Minibinder substitutions against a Planctomycetota nitroreductase

The target was a nitroreductase from a Planctomycetota bacterium.

Target sequence: MSDPTLTLPTGREPEAAVDPLFVARWSRRAFRAEPVAEADLRAAFEAARWAASCYNDQPWHFRYATQGNEAHGRAAQTLVEANRVWAEKAPVLGVIFSRRALTKTGAENAWSRFDAGAASAQMALQASMLGLSVHFMAGFDPNAAYEVFGLDPEEWDAIAAFAIGHPGDPAQLPEGYADRETPSPRKPLDEVAQEVSS

Starting minibinder sequence: GEEESIKILEKLMEKLEELKEKLEELQKKGGYSKESQEEQYKLFKVLDEIFEVVKNSPELSEENSKKFQDYAFDIIDEYMNFY

Co-folded model of the target and the binder:
Amino acid sequence: MSDPTLTLPTGREPEAAVDPLFVARWSRRAFRAEPVAEADLRAAFEAARWAASCYNDQPWHFRYATQGNEAHGRAAQTLVEANRVWAEKAPVLGVIFSRRALTKTGAENAWSRFDAGAASAQMALQASMLGLSVHFMAGFDPNAAYEVFGLDPEEWDAIAAFAIGHPGDPAQLPEGYADRETPSPRKPLDEVAQEVSS
Amino acid sequence: GEEESIKILEKLMEKLEELKEKLEELQKKGGYSKESQEEQYKLFKVLDEIFEVVKNSPELSEENSKKFQDYAFDIIDEYMNFY
Repeated sequence: MSDPTLTLPTGREPEAAVDPLFVARWSRRAFRAEPVAEADLRAAFEAARWAASCYNDQPWHFRYATQGNEAHGRAAQTLVEANRVWAEKAPVLGVIFSRRALTKTGAENAWSRFDAGAASAQMALQASMLGLSVHFMAGFDPNAAYEVFGLDPEEWDAIAAFAIGHPGDPAQLPEGYADRETPSPRKPLDEVAQEVSS
Repeated sequence: GEEESIKILEKLMEKLEELKEKLEELQKKGGYSKESQEEQYKLFKVLDEIFEVVKNSPELSEENSKKFQDYAFDIIDEYMNFY
């Protein structure tokens, strides 16, 4: 049976041949209550683990909580209300952190956020292949996130919150949100990449 | 009344626009920082207040309720979520 995320969303048309996965993945807010299987979560974070990083420093760290335990409610409370009203329904909530310093030298790692982004993109793509949806958010209280997830703000940066679950029915969303449950557009390909001549 | 709710919402929008300017100034000086992230969070808290006022103001006309909600959703789309 085909993965439903492999069907191209209305309004997204690639300008070059690309695997449909890259076009079909988008940030949904509606999630089904069905739990995410532990094996699927492990697979998503395994995909993150194989991202490349500068010096192979692997500065990324995902901290998460699953619905049904106290930590999930605390994680939801770190979200600003405009995000919490829908994201608290997701079976999985978490934050992606990046380490500030290189492990080997202790010097500032200028690439840590770039590397954390690469790992996050791989996680979200793998989740999409499994029929899951991932939504990253800037709308959270970072100081609360360090406390809830138990990481030292002197050593770690809280990059983005995330919600993971099976795509749900947009009709379940609070008023005003359902109309915005659509995939976003992209700039023309020629604005993204340009060859430099000799 | 509706006029009182509109005045509150317009004041909140003015506060939010001031925070946007401060955030942009911080980002020009140092790019991303914990200080700019914390300032961004303050902006989000004002946005939450706008939604709360709209929710608790049934006297707002549909037109005005939509106007303030559309403003708030535009800020969500610009700052709060990765699309």

All structures and effects on binding were predicted by computation, and none was measured experimentally.

The first mutant combined Phe44Tyr, Glu52Gln and Met80Phe and was predicted to bind much more weakly than the starting design, which remained the reference. Binder Phe44 (helix 2) and Met80 (helix 3) had both rested against target Val80 and Gly139, while binder Glu52 lay near the like-charged target Glu81. The mutant could not be placed reliably, so crowding by the larger side chains was only a possible explanation.

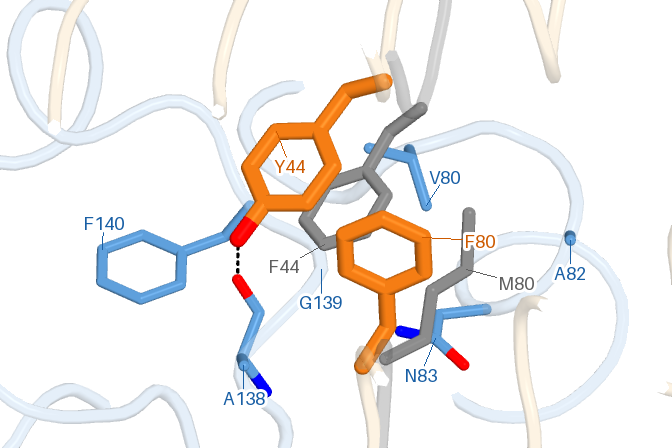
Met80Phe and Phe44Tyr near target Val80, Ala82 and Gly139, with old side chains in gray, new ones in orange and target residues in blue. Only one of the repeated predictions is pictured each time, with dashes for its possible hydrogen bonds; the description keeps to bonds found in a majority of the models.

Phe73Leu, Met80Leu and Asn81Trp together gave a far poorer predicted binder. In the reference, binder Phe73 on helix 3 lay against target Gly176, Tyr177 and Arg180, and Asn81 in the binder's C-terminal tail hydrogen-bonded to target Arg29, Asn83 and His135. Tryptophan was unlikely to reproduce that polar network, but the modelled complex was too uncertain to show which substitution mattered.

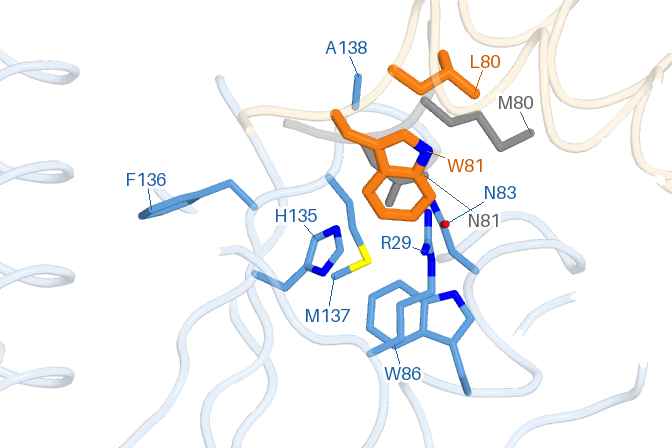
Asn81Trp and Met80Leu near target Arg29, Asn83 and His135.

With Gln40Val, Asp48Ser and Phe51Trp, all in helix 2, the binder was predicted to bind much worse. Asp48 had hydrogen-bonded to the backbone of target Glu81 and Ala82, and the shorter serine kept only the Glu81 bond. Binder Trp51 reached more of the target than phenylalanine had, while Val40 gave up a marginal contact. Farther away, binder Lys34 lost its hydrogen bonds.

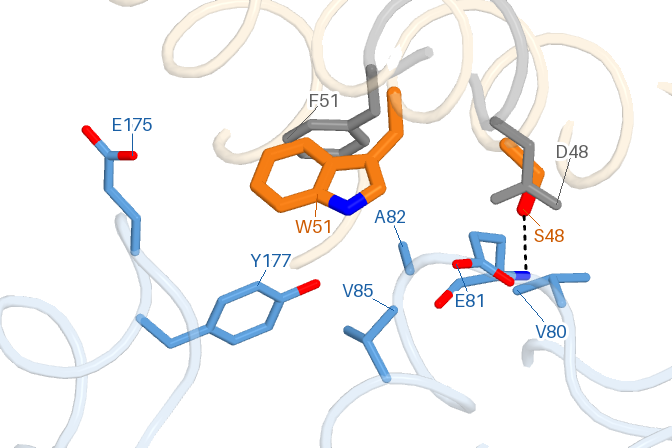
Asp48Ser and Phe51Trp beside target Glu81, Ala82 and Tyr177.

A mutant carrying Tyr32Trp, Lys34Arg and Glu35Lys was predicted to bind more tightly and became the reference. In the loop before helix 2, binder Trp32 gave up tyrosine's hydrogen bond to target Arg113 but lay against both Arg113 and Asp157. Binder Arg34 kept the salt bridge to target Asp157 and the bond to the Trp156 backbone, and traded a bond to Tyr146 for one to the Pro153 backbone. Binder position 35 made no lasting contact before or after. The broader ring and arginine's several hydrogen-bond donors may both have helped.

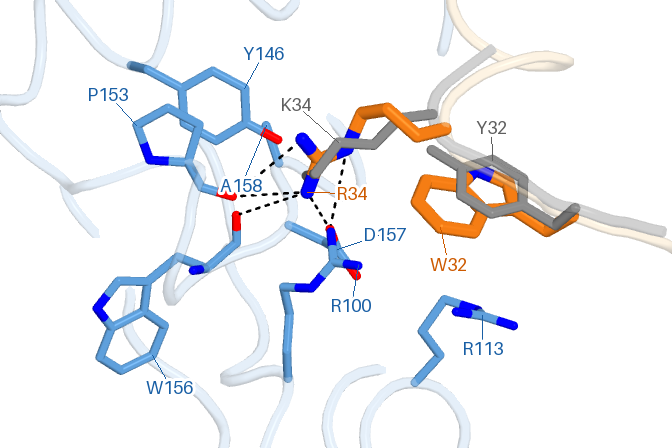
Lys34Arg and Tyr32Trp with target Arg113, Pro153, Trp156 and Asp157.

Tyr41His, Phe73Val and Phe82Trp produced a much poorer predicted binder. Tyr41, on binder helix 2, had covered target Val80, Phe140, Asp141 and Pro142 and hydrogen-bonded to Asp141, whereas histidine only touched Asp141. Binder Val73 reached only target Arg180. In the tail, Trp82 kept phenylalanine's contacts and added target Ala160, so the two smaller side chains seemed the likelier cause.

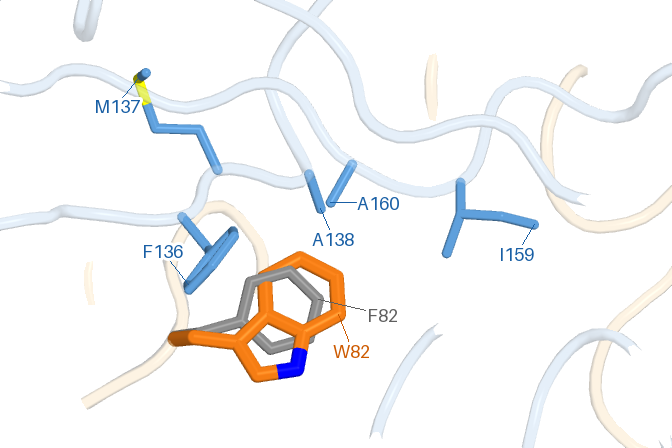
Phe82Trp against target Phe136, Met137, Ala138 and Ala160.

The mutant with Arg34His, Met80Gln and Phe82Met was predicted to bind far more weakly. Binder His34 kept a hydrogen bond to target Asp157 but lost the salt bridge and both backbone bonds. Binder Gln80 and Met82 preserved their main-chain hydrogen bonds, but Gln80 lost target Val80 and Ala82, and Met82 exchanged Met137 for Ala160. A polar amide probably suited that small nonpolar patch less well than methionine.

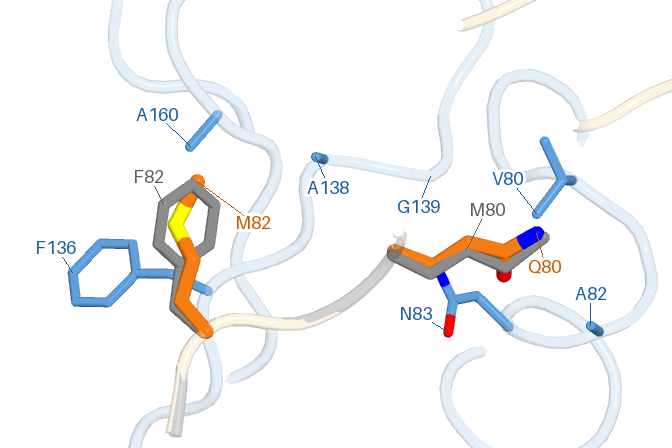
Phe82Met and Met80Gln near target Val80, Ala82, Phe136 and Gly139.

Combining Phe44Leu, Glu52Val and Phe73Tyr left the binder predicted to bind much worse. Binder Leu44 retained target Gly139 but no longer reached Val80 or Ala138, and Val52 only grazed target Glu81. Binder Tyr73 kept its packing and added a hydrogen bond to the target Glu175 backbone. The loss of the ring at position 44 was the most visible cost.

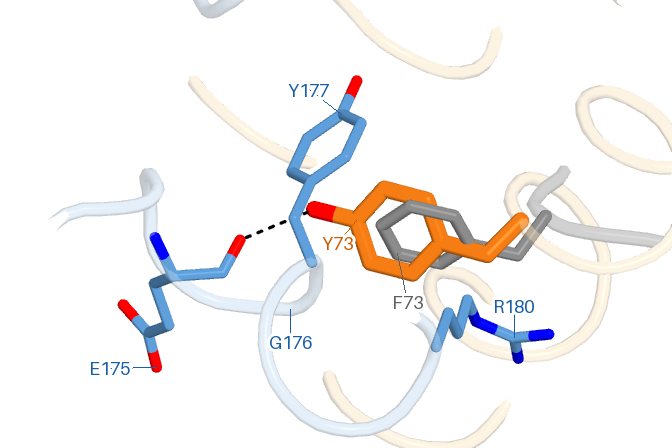
Phe73Tyr beside target Glu175, Gly176, Tyr177 and Arg180.

Arg34Tyr, Phe73Trp and Phe82Tyr made a far poorer predicted binder. Binder Tyr34 replaced arginine's salt bridge and backbone bonds with a hydrogen bond to target Asn143. Binder Trp73 lost target Gly176, while Tyr82 preserved phenylalanine's contacts. The missing positive charge beside target Asp157 plausibly contributed.

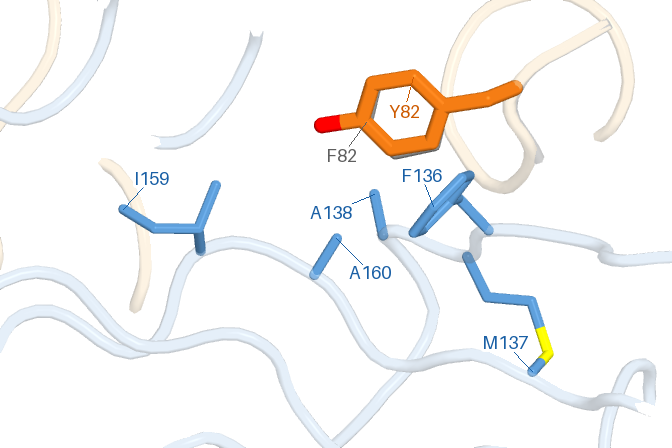
Phe82Tyr with target Phe136, Met137, Ala138 and Ala160.

With Arg34Phe, Asp77Asn and Asn81Thr, the binder was predicted to bind much more weakly. Binder Phe34 only brushed the target, and neutral Asn77 on helix 3 lost the salt bridge to target Arg180. Binder Thr81 still touched target His135 but made none of asparagine's hydrogen bonds. New contacts elsewhere, including a salt bridge from binder Asp70 to target Arg180, evidently did not compensate.

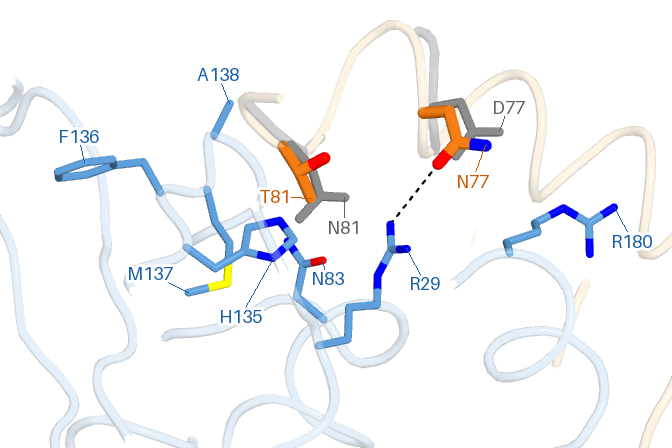
Asn81Thr and Asp77Asn near target Arg29, Asn83, His135 and Arg180.

The Trp32Tyr, Gln37Val and Tyr41Glu mutant was predicted to bind far worse. Gln37, on binder helix 2, had touched target Pro142 and hydrogen-bonded to the Ala158 backbone, which a valine side chain could not do. Binder Glu41 may also have been repelled by target Asp141. No dependable arrangement of the complex emerged, so both explanations were tentative.

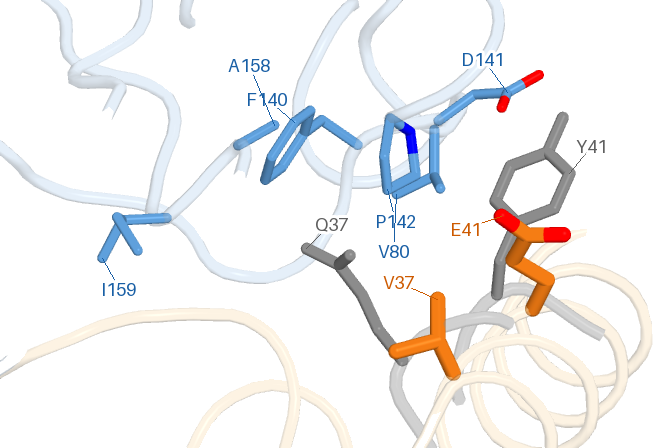
Tyr41Glu and Gln37Val near target Asp141, Pro142 and Ala158.

Phe51Leu, Phe73Leu and Tyr83Arg gave a better predicted binder, and all three were carried into the new reference. Binder Leu51 only skimmed the target, while Leu73 kept all of phenylalanine's partners. At the binder's C-terminus, Arg83 left target Arg29, hydrogen-bonded to the Thr182 backbone and rested on Ser184. Salt bridges also appeared from binder Asp77 to target Arg29 and from binder Asp70 to target Arg180. These polar contacts may have supplied the gain, though no substitution was tested alone.

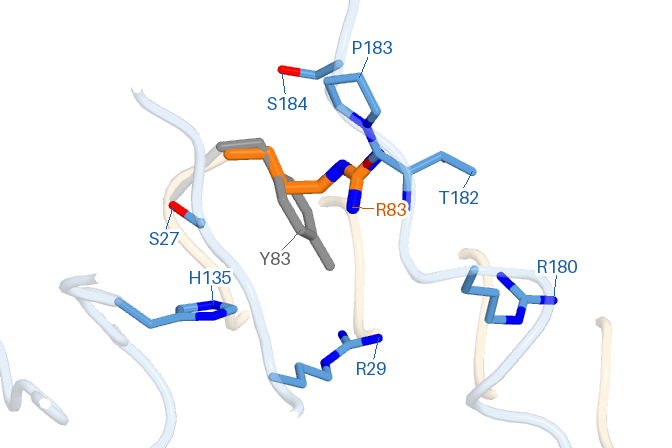
Tyr83Arg near target Arg29, Thr182 and Ser184.

A mutant bearing Arg34Asn, Gln37Ile and Leu73Asp was predicted to bind much more weakly than this reference. Binder Asn34 and Ile37 hardly met the target, losing the Asp157 salt bridge and the backbone bonds to Pro153, Trp156 and Ala158. Binder Asp73 touched target Arg180 without forming a salt bridge and lost Gly176 and Tyr177, which suggested that nonpolar bulk served better there.

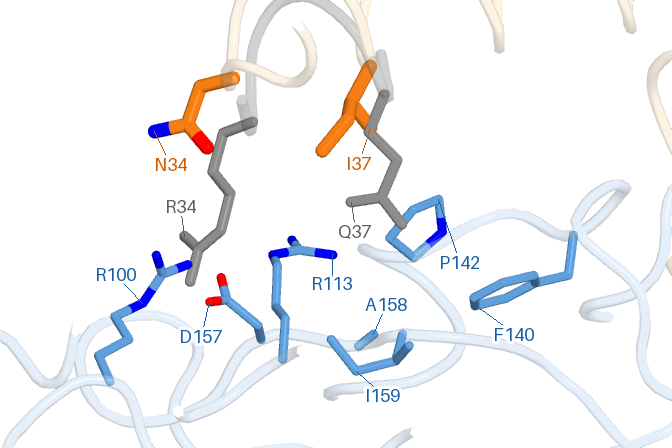
Arg34Asn and Gln37Ile near target Arg100, Arg113, Asp157 and Ala158.

Phe44Tyr, Asp77Lys and Arg83Tyr resulted in a far poorer predicted binder. Binder Tyr44 packed as phenylalanine had, and Tyr83 returned to target Arg29, leaving Thr182 and Ser184. Binder Lys77 lost the salt bridges to target Arg29 and Arg180. Reversing the charge beside two arginines was the most plausible cause.

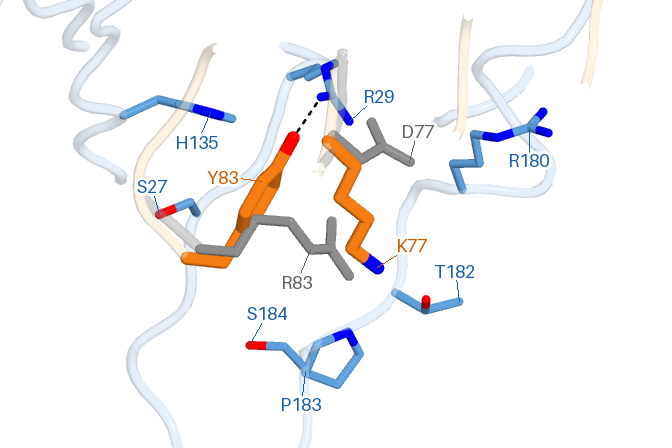
Arg83Tyr and Asp77Lys near target Arg29, Arg180 and Thr182.

The combination of Tyr41Phe, Leu73Tyr and Asp74Gly was predicted to bind much worse. Without the hydroxyl, binder Phe41 lost the hydrogen bond to target Asp141, and it no longer touched Pro142. Binder Tyr73 again bonded to the target Glu175 backbone, but target Arg180 lost its salt bridges to binder positions 70 and 74. Glycine may also have loosened helix 3.

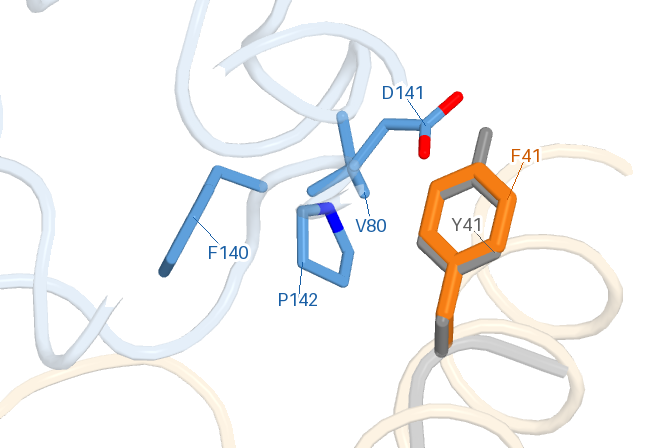
Tyr41Phe beside target Val80, Phe140, Asp141 and Pro142.

With Arg34Lys, Tyr41Asn and Asp74Gln, the binder was predicted to bind far more weakly. Binder Lys34 and Asn41 made no lasting contact, and neighbouring Trp32 and Gln37 lost contacts too. Binder Gln74 reduced the salt bridge with target Arg180 to a hydrogen bond. Lysine had engaged the target in the starting design, so losing Tyr41 may have let this end of helix 2 lift away.

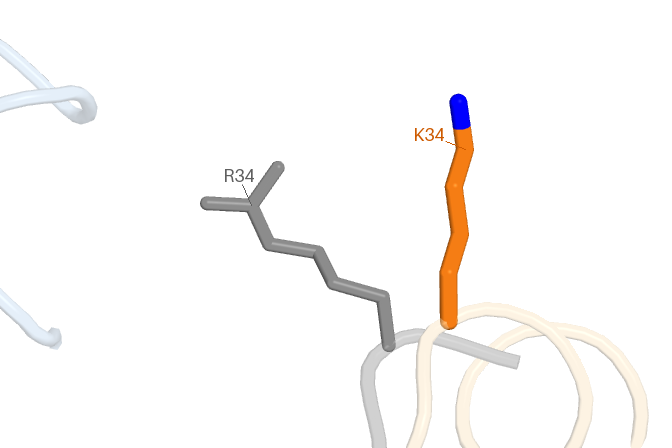
Arg34Lys with the old binder overlaid on the new pose and no target residue close enough to be drawn.

Asp48Gly, Asp70Glu and Asn81Leu yielded a much poorer predicted binder. Binder Gly48 lost the hydrogen bonds to the backbone of target Glu81 and Ala82. Binder Glu70 kept its charge but not the salt bridge to target Arg180. Binder Leu81, with no polar group in its side chain, gave up asparagine's network and only grazed target Phe136. Any of these losses could have contributed.

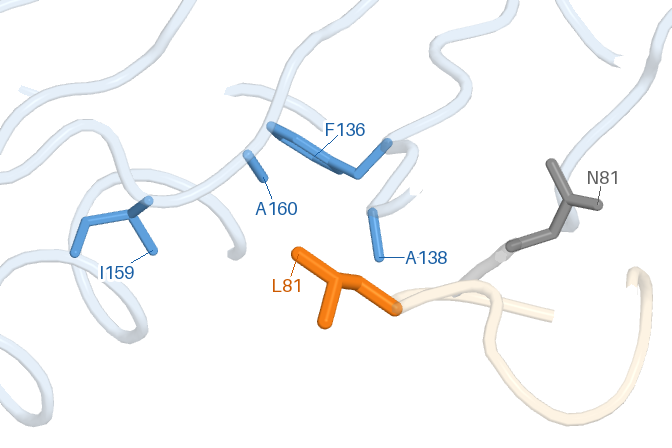
Asn81Leu near target Phe136 and Ala138, with the old binder overlaid on the new pose.

The best design overall carried Tyr32Trp, Lys34Arg, Glu35Lys, Phe51Leu, Phe73Leu and Tyr83Arg. It was predicted to bind far more tightly than the starting design, and its interface was modelled with confidence.

Final sequence: GEEESIKILEKLMEKLEELKEKLEELQKKGGWSRKSQEEQYKLFKVLDEILEVVKNSPELSEENSKKFQDYALDIIDEYMNFR

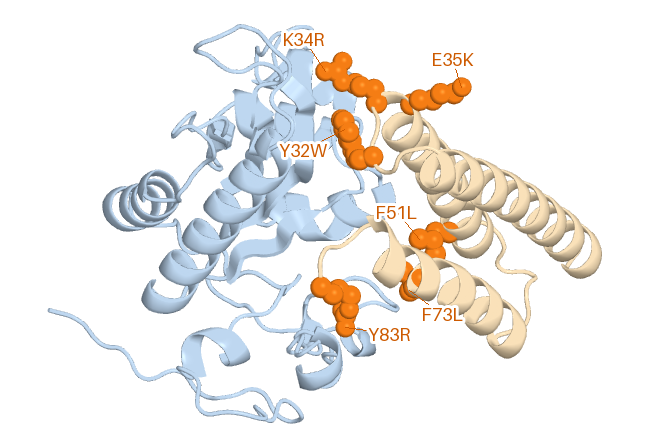
The final complex, with the target in pale blue, the binder in pale orange and side chains that differ from the start as orange spheres.

Because substitutions always came in groups, the preferences at single positions were inferences. On and just before binder helix 2, the predictions favored a large ring at 32 against target Arg113, arginine at 34 for target Asp157 and the nearby backbone, and glutamine at 37 for the target Ala158 backbone. They also favored binder Tyr41, with both its ring and its hydroxyl, at target Asp141, Phe44 over target Val80 and Gly139, and Asp48 at the backbone of target Glu81 and Ala82.

On binder helix 3, the predictions favored aspartates at 70, 74 and 77 facing target Arg180 and Arg29, leucine or phenylalanine at 73 against target Tyr177, and methionine at 80 against target Val80 and Ala82. In the tail, they favored Asn81 for its hydrogen-bond network, Phe82 paired by its backbone with target Phe136, and Arg83 reaching target Thr182. The changes to avoid, by these predictions, were removing the positive charge at binder position 34, shrinking 41, 44 or 48, neutralizing or reversing the helix 3 acids, and replacing Asn81. Extra contacts from larger rings never made up for such losses.